An aspartate, set beside a proline in an exposed loop, marks the site on bacterial aspartate dehydrogenase where a 125-residue nanobody is modelled to bind. Every structure here is predicted, and every effect on binding is a computed judgement of that interface, with nothing measured.

Target sequence: MLNATSPSTEKRGADMFGRKKKTEEPRFPYDPAVHEPVIRSSICTGEKVAGFRDRNGGTLHEIVMIRDYSVYQKFLQTYGLKEEDVKTIY

Starting nanobody: EVQLVESGGGLVEAGGSLRLSCVASGLTYPLVSMAWFRQVPGQEREFVSHIRWSGGSTYYADSVKGRFTISRDNAKNAMYLQMNELKPDDTAVYYCAAAELISPGSPGGGARLFWGQGTQVTVSS

In silico complex, binder last:
Amino acid sequence: MLNATSPSTEKRGADMFGRKKKTEEPRFPYDPAVHEPVIRSSICTGEKVAGFRDRNGGTLHEIVMIRDYSVYQKFLQTYGLKEEDVKTIY
Amino acid sequence: EVQLVESGGGLVEAGGSLRLSCVASGLTYPLVSMAWFRQVPGQEREFVSHIRWSGGSTYYADSVKGRFTISRDNAKNAMYLQMNELKPDDTAVYYCAAAELISPGSPGGGARLFWGQGTQVTVSS
Repeated sequence: MLNATSPSTEKRGADMFGRKKKTEEPRFPYDPAVHEPVIRSSICTGEKVAGFRDRNGGTLHEIVMIRDYSVYQKFLQTYGLKEEDVKTIY
Repeated sequence: EVQLVESGGGLVEAGGSLRLSCVASGLTYPLVSMAWFRQVPGQEREFVSHIRWSGGSTYYADSVKGRFTISRDNAKNAMYLQMNELKPDDTAVYYCAAAELISPGSPGGGARLFWGQGTQVTVSS
């Protein structure tokens, strides 16, 4: 089950005040047929960035700096990925 | 579970044409997209073309743009690749790939990639 958020647009006759939900920032439109999930690891700095690399042309779309394992786990959960799906590149 | 069956490969002279087909079956959830890849022995699979299932937007690798045309038939869950002006460099095993939603409402691309077994295309000079 993937429903992490209850319907926060609780508009109904009993709810007398309008409540606008902020427009969610768009997530990267991941499509596994054309995007390869990757971690880019900088040899020089040791920094790691999780993202997606185009299978056509190799353009890298950086999503999040991995500061600790919990950030990486959130990235995986957000995109429905397993650790084995993610390739490290340099 | 999704199964992909490619067909239409074969031997053709340079400058000739072939049409590949791929039929998807066993879908539980909607397709997100389908794609063609190709592979020469000893090399990694190379992206060829992609079509989004909703809306039908298409993408092509530069090496095939203008010569290959991807299309789909939503009613049959089928994808096609019309390959014109074939060159010996197009010789490869061509693989169908499909991205199926893992479940409705999955955030951010809960989709899984499936592969066919491939069909050989050989272009003689």

Numbering runs sequentially along each chain, without an antibody scheme. At the start, binder S33 in CDR1 and H50 in CDR2 hydrogen-bond to that aspartate, target D31. CDR3 covers target P32 and A33, while the framework meets target R55 and N56. Substitutions are always in the binder, and each candidate is built on the best design so far and compared with it.

What does V32I/L101R/A111P do? V32 in CDR1 grazes target D31; in CDR3, L101 has no steady contact and A111 rests on target P32.

Result: This candidate is expected to be a stronger binder and is carried forward. I32 sits against target D31, and P111 reaches target Y30 as well as P32. Fuller packing may explain the gain, though no single substitution can be credited.

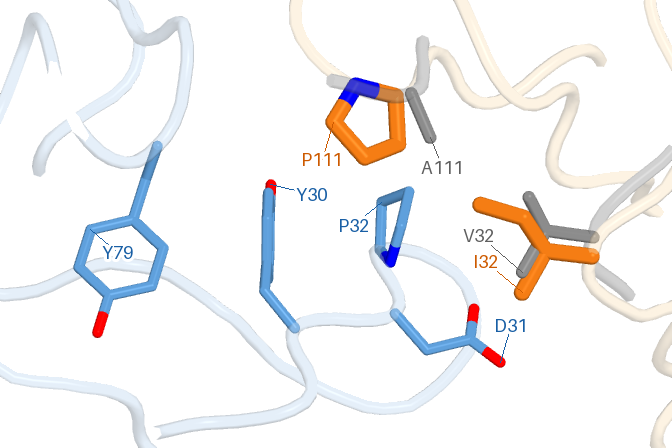
A111P and V32I, with old side chains gray, new ones orange, and target Y30, D31, P32 and Y79 blue. Only one of the repeated predictions is pictured each time, with dashes for its possible hydrogen bonds; the text counts only contacts that most of the models share.

How does G110Q fare? G110 in CDR3 makes a backbone-to-backbone hydrogen bond with target G80.

Result: A weaker binder is expected. Q110 hydrogen-bonds to the backbone of target T78 and lies against Y79 and G80, but the original backbone bond is gone and binder P111 loses target Y30. Glycine probably permits a close approach that a side chain disturbs.

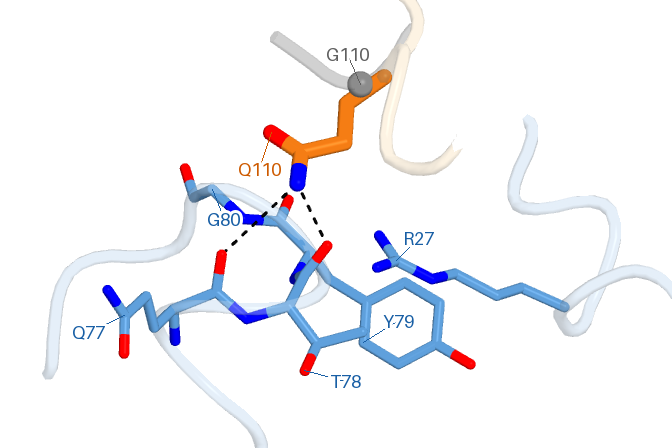
G110Q near target T78, Y79 and G80, with the old binder laid onto the new pose.

What follows from A99G? The methyl group of A99 in CDR3 touches target P32.

Result: The candidate is expected to be a weaker binder. G99 only brushes target P32 and A33, suggesting that even this small methyl group supplies useful packing.

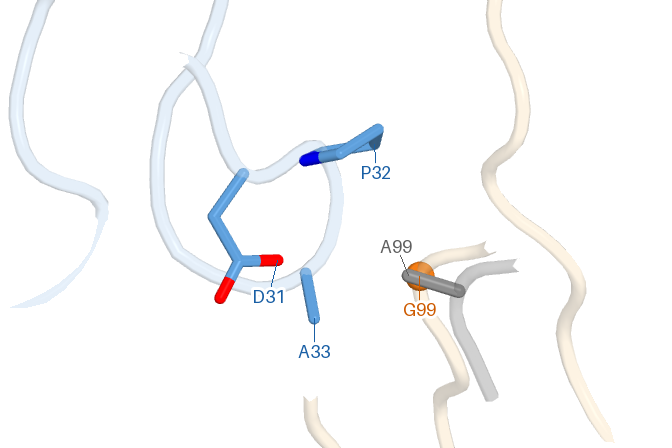
A99G beside target D31, P32 and A33.

What about A35V/P111S/L113R? A35 in CDR1 grazes target A33, P111 covers target Y30 and P32, and L113 in CDR3 covers target P32 and A33.

Result: Expect a much weaker binder. No reliable binding pose emerges, so new contacts are unknown. Polar and charged side chains may be poor partners for this nonpolar patch.

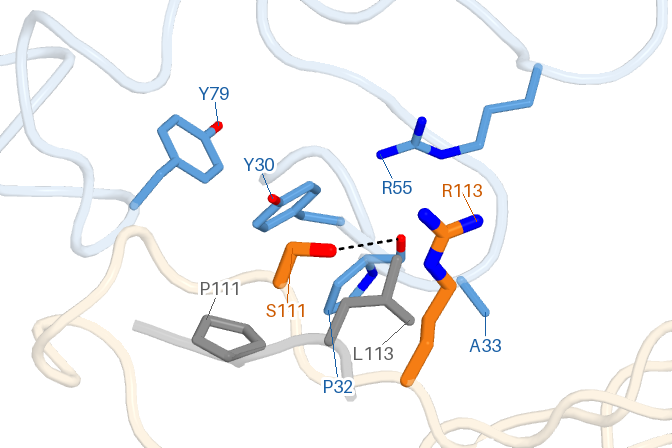
L113R and P111S with target Y30, P32, A33, R55 and Y79.

How does G108W/G109Q/G110L compare? In CDR3, G108 skims target G80 and K82, G109 skims target G80, and G110 bonds to its backbone.

Result: It is expected to be a far weaker binder, with no dependable placement. Large side chains could crowd the target or prevent a turn that glycines allow.

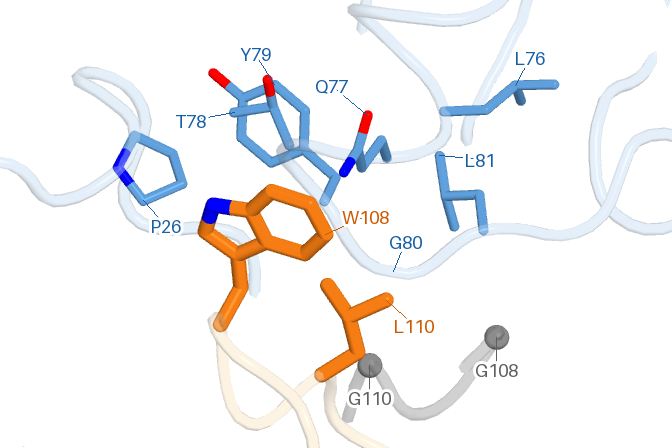
G110L and G108W laid onto the earlier pose, near target T78, Y79, G80 and L81.

What happens with P30G/S54D/S103G? These binder residues lie in CDR1, CDR2 and CDR3 respectively, and none consistently touches the target.

Result: A stronger binder is expected, and all three substitutions are kept. The new residues make no steady contact either, so direct contacts do not explain the gain.

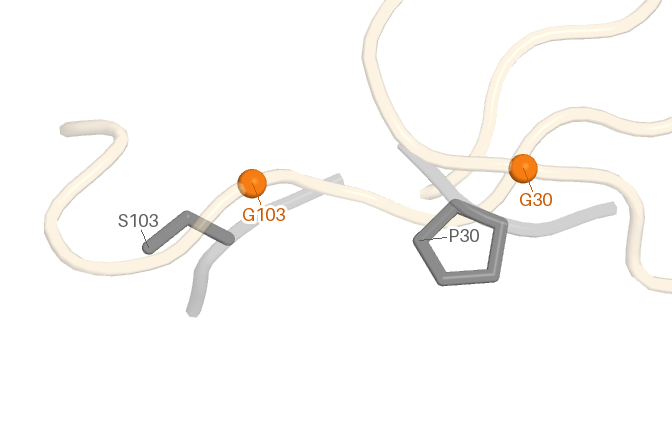
P30G and S103G, with no target residue close enough to draw.

What is the effect of I32W? Binder I32 lies against target D31.

Result: This one is expected to be a weaker binder. W32 still touches target D31, and binder Y59 gains a hydrogen bond to target N56, but a salt bridge from binder R52 to target D31 is lost. The bulky ring may disturb that charge pairing.

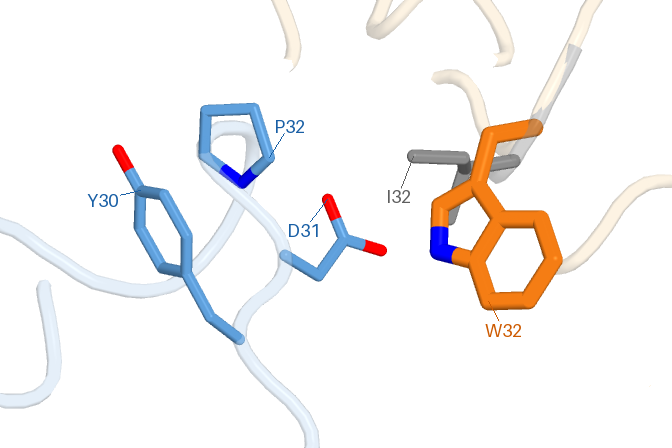
I32W beside target Y30, D31 and P32.

Where does S33R/G110F/L113M lead? S33 hydrogen-bonds to target D31, G110 bonds to target G80, and L113 rests on target P32 and A33.

Result: The candidate is expected to be a much weaker binder, and its pose is uncertain. Although arginine complements aspartate in charge, it may be too long here, and the other substitutions could also contribute.

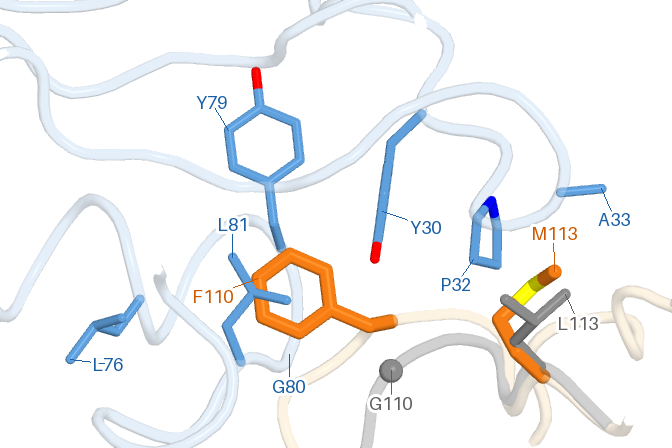
L113M and G110F laid onto the earlier pose, near target P32, A33, Y79 and G80.

What comes of A35S/R52K/L113G? A35 lightly touches target A33, R52 in CDR2 pairs with target D31, and L113 covers target P32 and A33.

Result: A far weaker binder is expected, without a trustworthy pose. Glycine removes leucine's nonpolar surface, and lysine may miss arginine's bonding geometry despite keeping its charge.

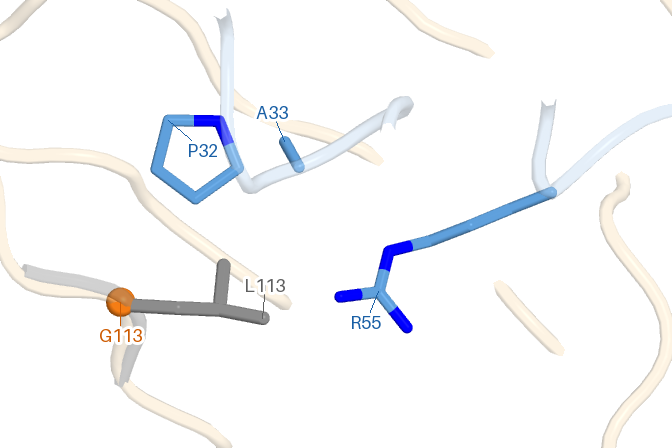
L113G laid onto the earlier pose, near target P32, A33 and R55.

How does S33D/A99K/G110I perform? S33 hydrogen-bonds to target D31, A99 touches target P32, and G110 pairs with the backbone of target G80.

Result: It is expected to be a much weaker binder and cannot be placed reliably. The new aspartate could repel target D31, while lysine may overfill alanine's space.

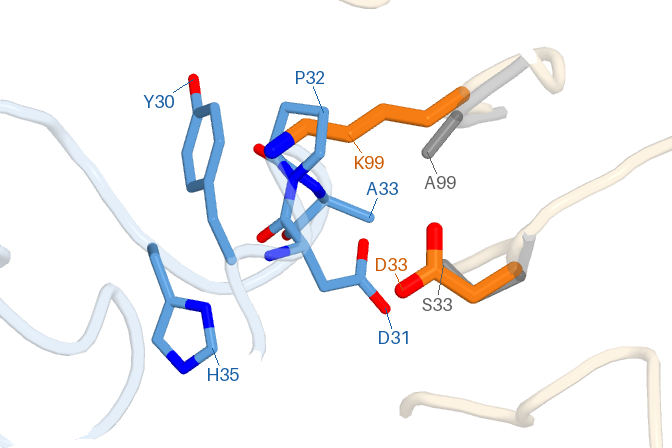
A99K and S33D laid onto the earlier pose, near target D31, P32 and A33.

What does I32P/A35G/P111E change? I32 meets target D31, A35 skims target A33, and P111 lies against target Y30 and P32.

Result: Expect a far weaker binder, with unresolved contacts. Proline might distort CDR1, and glutamate would put a negative charge where a nonpolar ring sat.

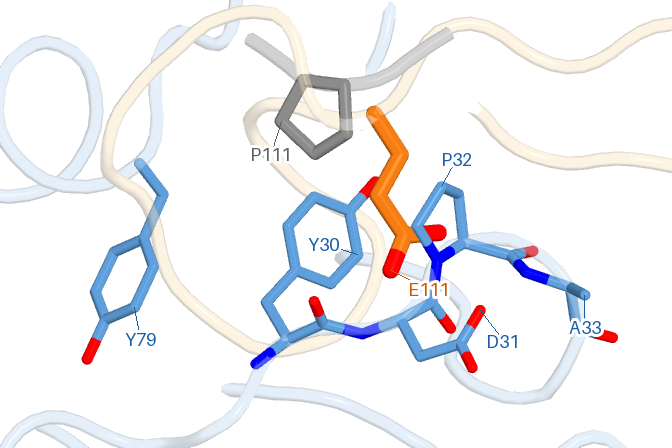
P111E laid onto the earlier pose, near target Y30, D31 and P32.

What about I102T/P111A/L113A? I102 in CDR3 has no lasting contact, while P111 and L113 together span target Y30, P32 and A33.

Result: This is expected to be a much weaker binder. T102 has no steady contact, and both alanines touch only target P32. The pose shifts: binder W115 meets target R55, but I32 loses target D31 and G110 loses its bond to target G80. The larger side chains probably help hold the nanobody in position.

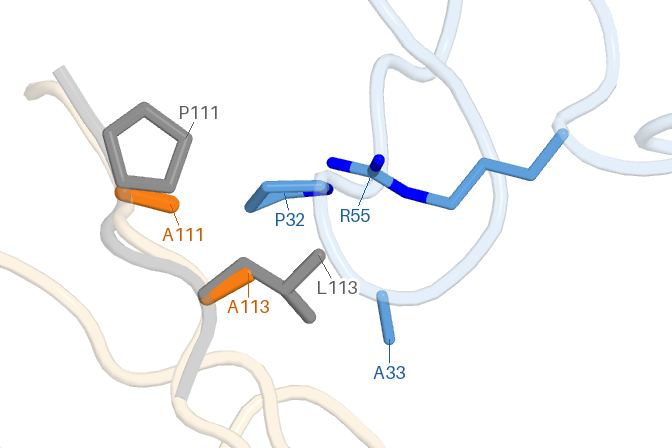
P111A and L113A near target P32, A33 and R55, with the old binder laid onto the new pose.

How does A99K/G109Y/G110T fare? A99 sits against target P32, while G109 grazes target G80 and G110 hydrogen-bonds to it.

Result: A much weaker binder is expected, and no convincing pose appears. Each substitution enlarges a small CDR3 residue, so crowding is plausible.

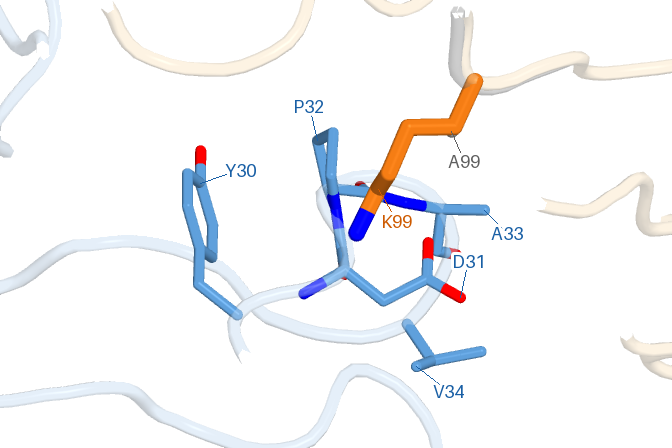
A99K laid onto the earlier pose, near target D31, P32, A33 and V34.

What follows from I32V/A35I/G110D? I32 contacts target D31, A35 brushes target A33, and G110 bonds to target G80.

Result: The candidate is expected to be a far weaker binder, with uncertain placement. The starting design accommodated valine at position 32, so added bulk at 35 or loss of glycine at 110 seems the likelier cause.

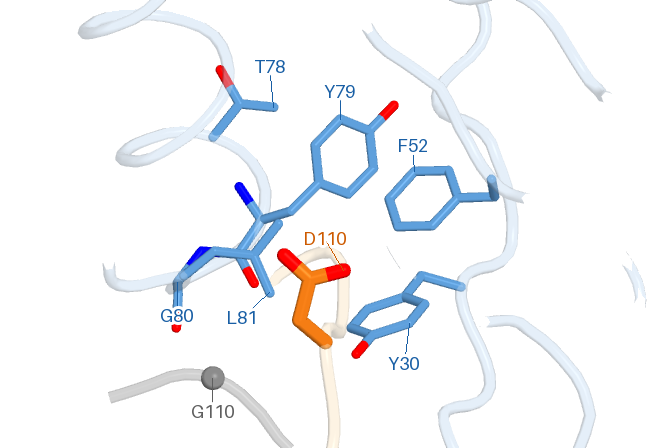
G110D laid onto the earlier pose, near target T78, Y79, G80 and L81.

What happens with R52L/A99N/P107S? R52 forms a salt bridge with target D31, and A99 meets target P32. P107 in CDR3, whose backbone initially bonded to target R27, now has no steady contact.

Result: It is expected to be a much weaker binder, lacking a reliable pose. Leucine cannot form the salt bridge, and polar asparagine may fit poorly against the target's proline.

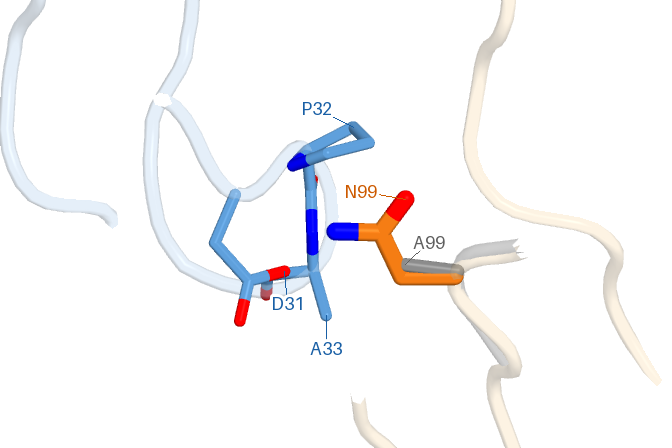
A99N laid onto the earlier pose, near target D31, P32 and A33.

How does I32N/H50V/R52H compare? These positions engage target D31 through packing, a hydrogen bond and a salt bridge respectively; H50 also touches target V34.

Result: Expect a far weaker binder, whose position is unclear. Valine has no side-chain hydrogen-bond donor and histidine is usually neutral, so the target's aspartate probably loses much of its support.

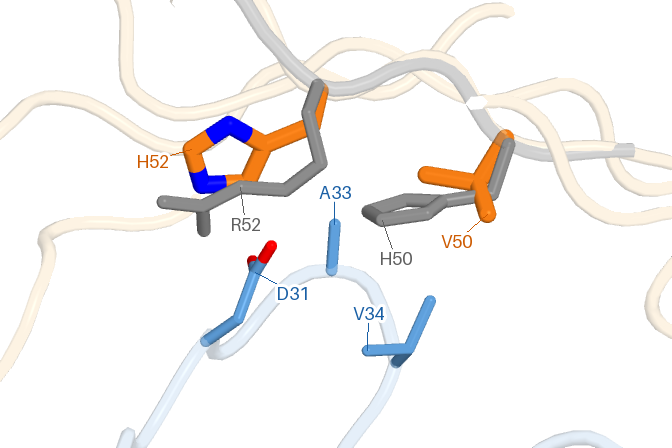
H50V and R52H laid onto the earlier pose, near target D31, A33 and V34.

What does L113I do? L113 rests on target P32 and A33.

Result: A weaker binder is expected. I113 touches the same residues, so the contacts alone give no explanation. Branching nearer the backbone may make the fit less snug.

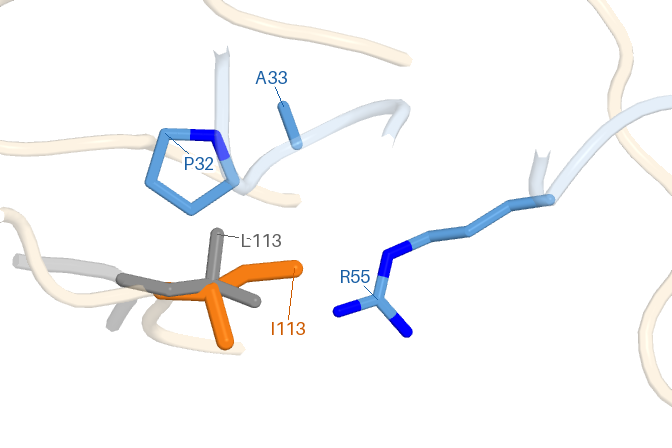
L113I beside target P32, A33 and R55.

What is the effect of I102G? I102 in CDR3 makes no consistent contact with the target.

Result: This candidate is expected to be a stronger binder and becomes the best design so far. G102 has no steady contact either, leaving the gain unexplained, though glycine might let CDR3 settle with less strain.

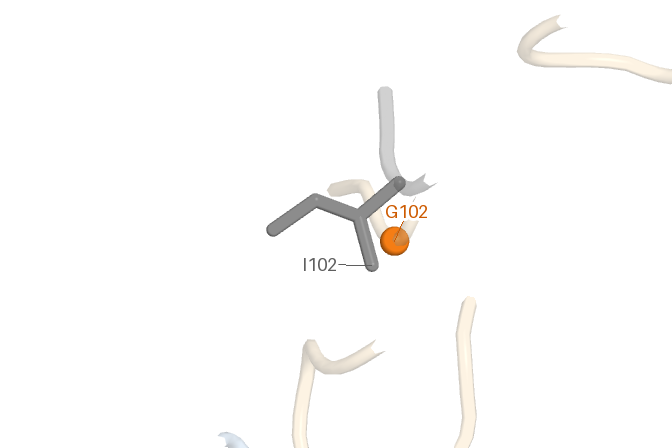
I102G, with no target residue near enough to draw.

What comes of H50D/G110T/L113I? H50 engages target D31 and V34, G110 bonds to target G80, and L113 covers target P32 and A33.

Result: It is expected to be a much weaker binder, with no dependable pose. L113I was already unfavorable alone; repulsion between binder D50 and target D31, and the loss of glycine, may add to the cost.

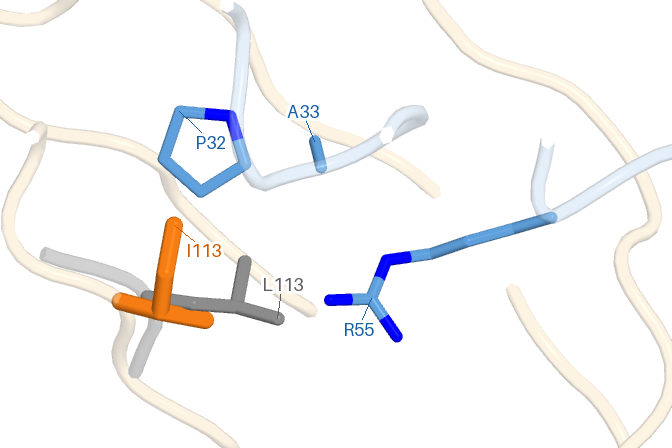
L113I laid onto the earlier pose, near target P32, A33 and R55.

The best design overall carries P30G/V32I/S54D/L101R/I102G/S103G/A111P. It is expected to be a much stronger binder than the starting nanobody, and its interface is predicted with confidence.

Final sequence: EVQLVESGGGLVEAGGSLRLSCVASGLTYGLISMAWFRQVPGQEREFVSHIRWDGGSTYYADSVKGRFTISRDNAKNAMYLQMNELKPDDTAVYYCAAAERGGPGSPGGGPRLFWGQGTQVTVSS

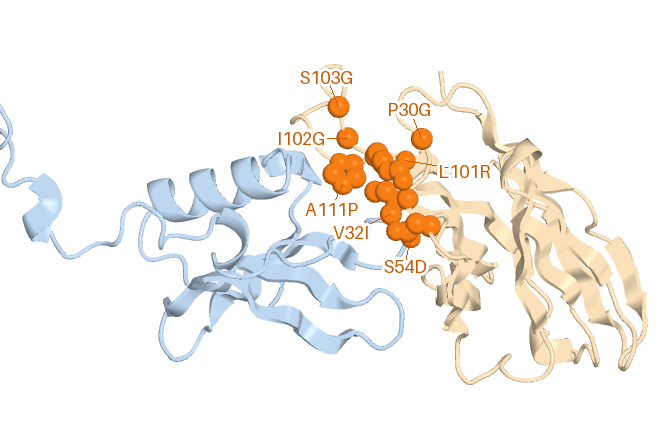
The final complex, with the target pale blue, the binder pale orange, and side chains that differ from the start as orange spheres.

The predictions favor surrounding target D31 with hydrogen-bond donors and positive charge, supplied by binder S33, H50 and R52, with I32 alongside. Over target Y30, P32 and A33, they favor closely fitted nonpolar side chains: alanine at 99, proline at 111 and leucine at 113. Glycine at 110 suits the backbone pairing with target G80. Binder F37 and F47 lie against target R55 and N56, and binder R112 forms a salt bridge with target D85, though these positions were never varied. Away from direct contact, glycine is favored at 102.

The predictions disfavor a side chain at 110, tryptophan at 32, and even small changes of shape at 99 or 113. Combined substitutions, whose effects cannot be separated, also argue against negative charge beside target D31 and polar or charged groups over target P32.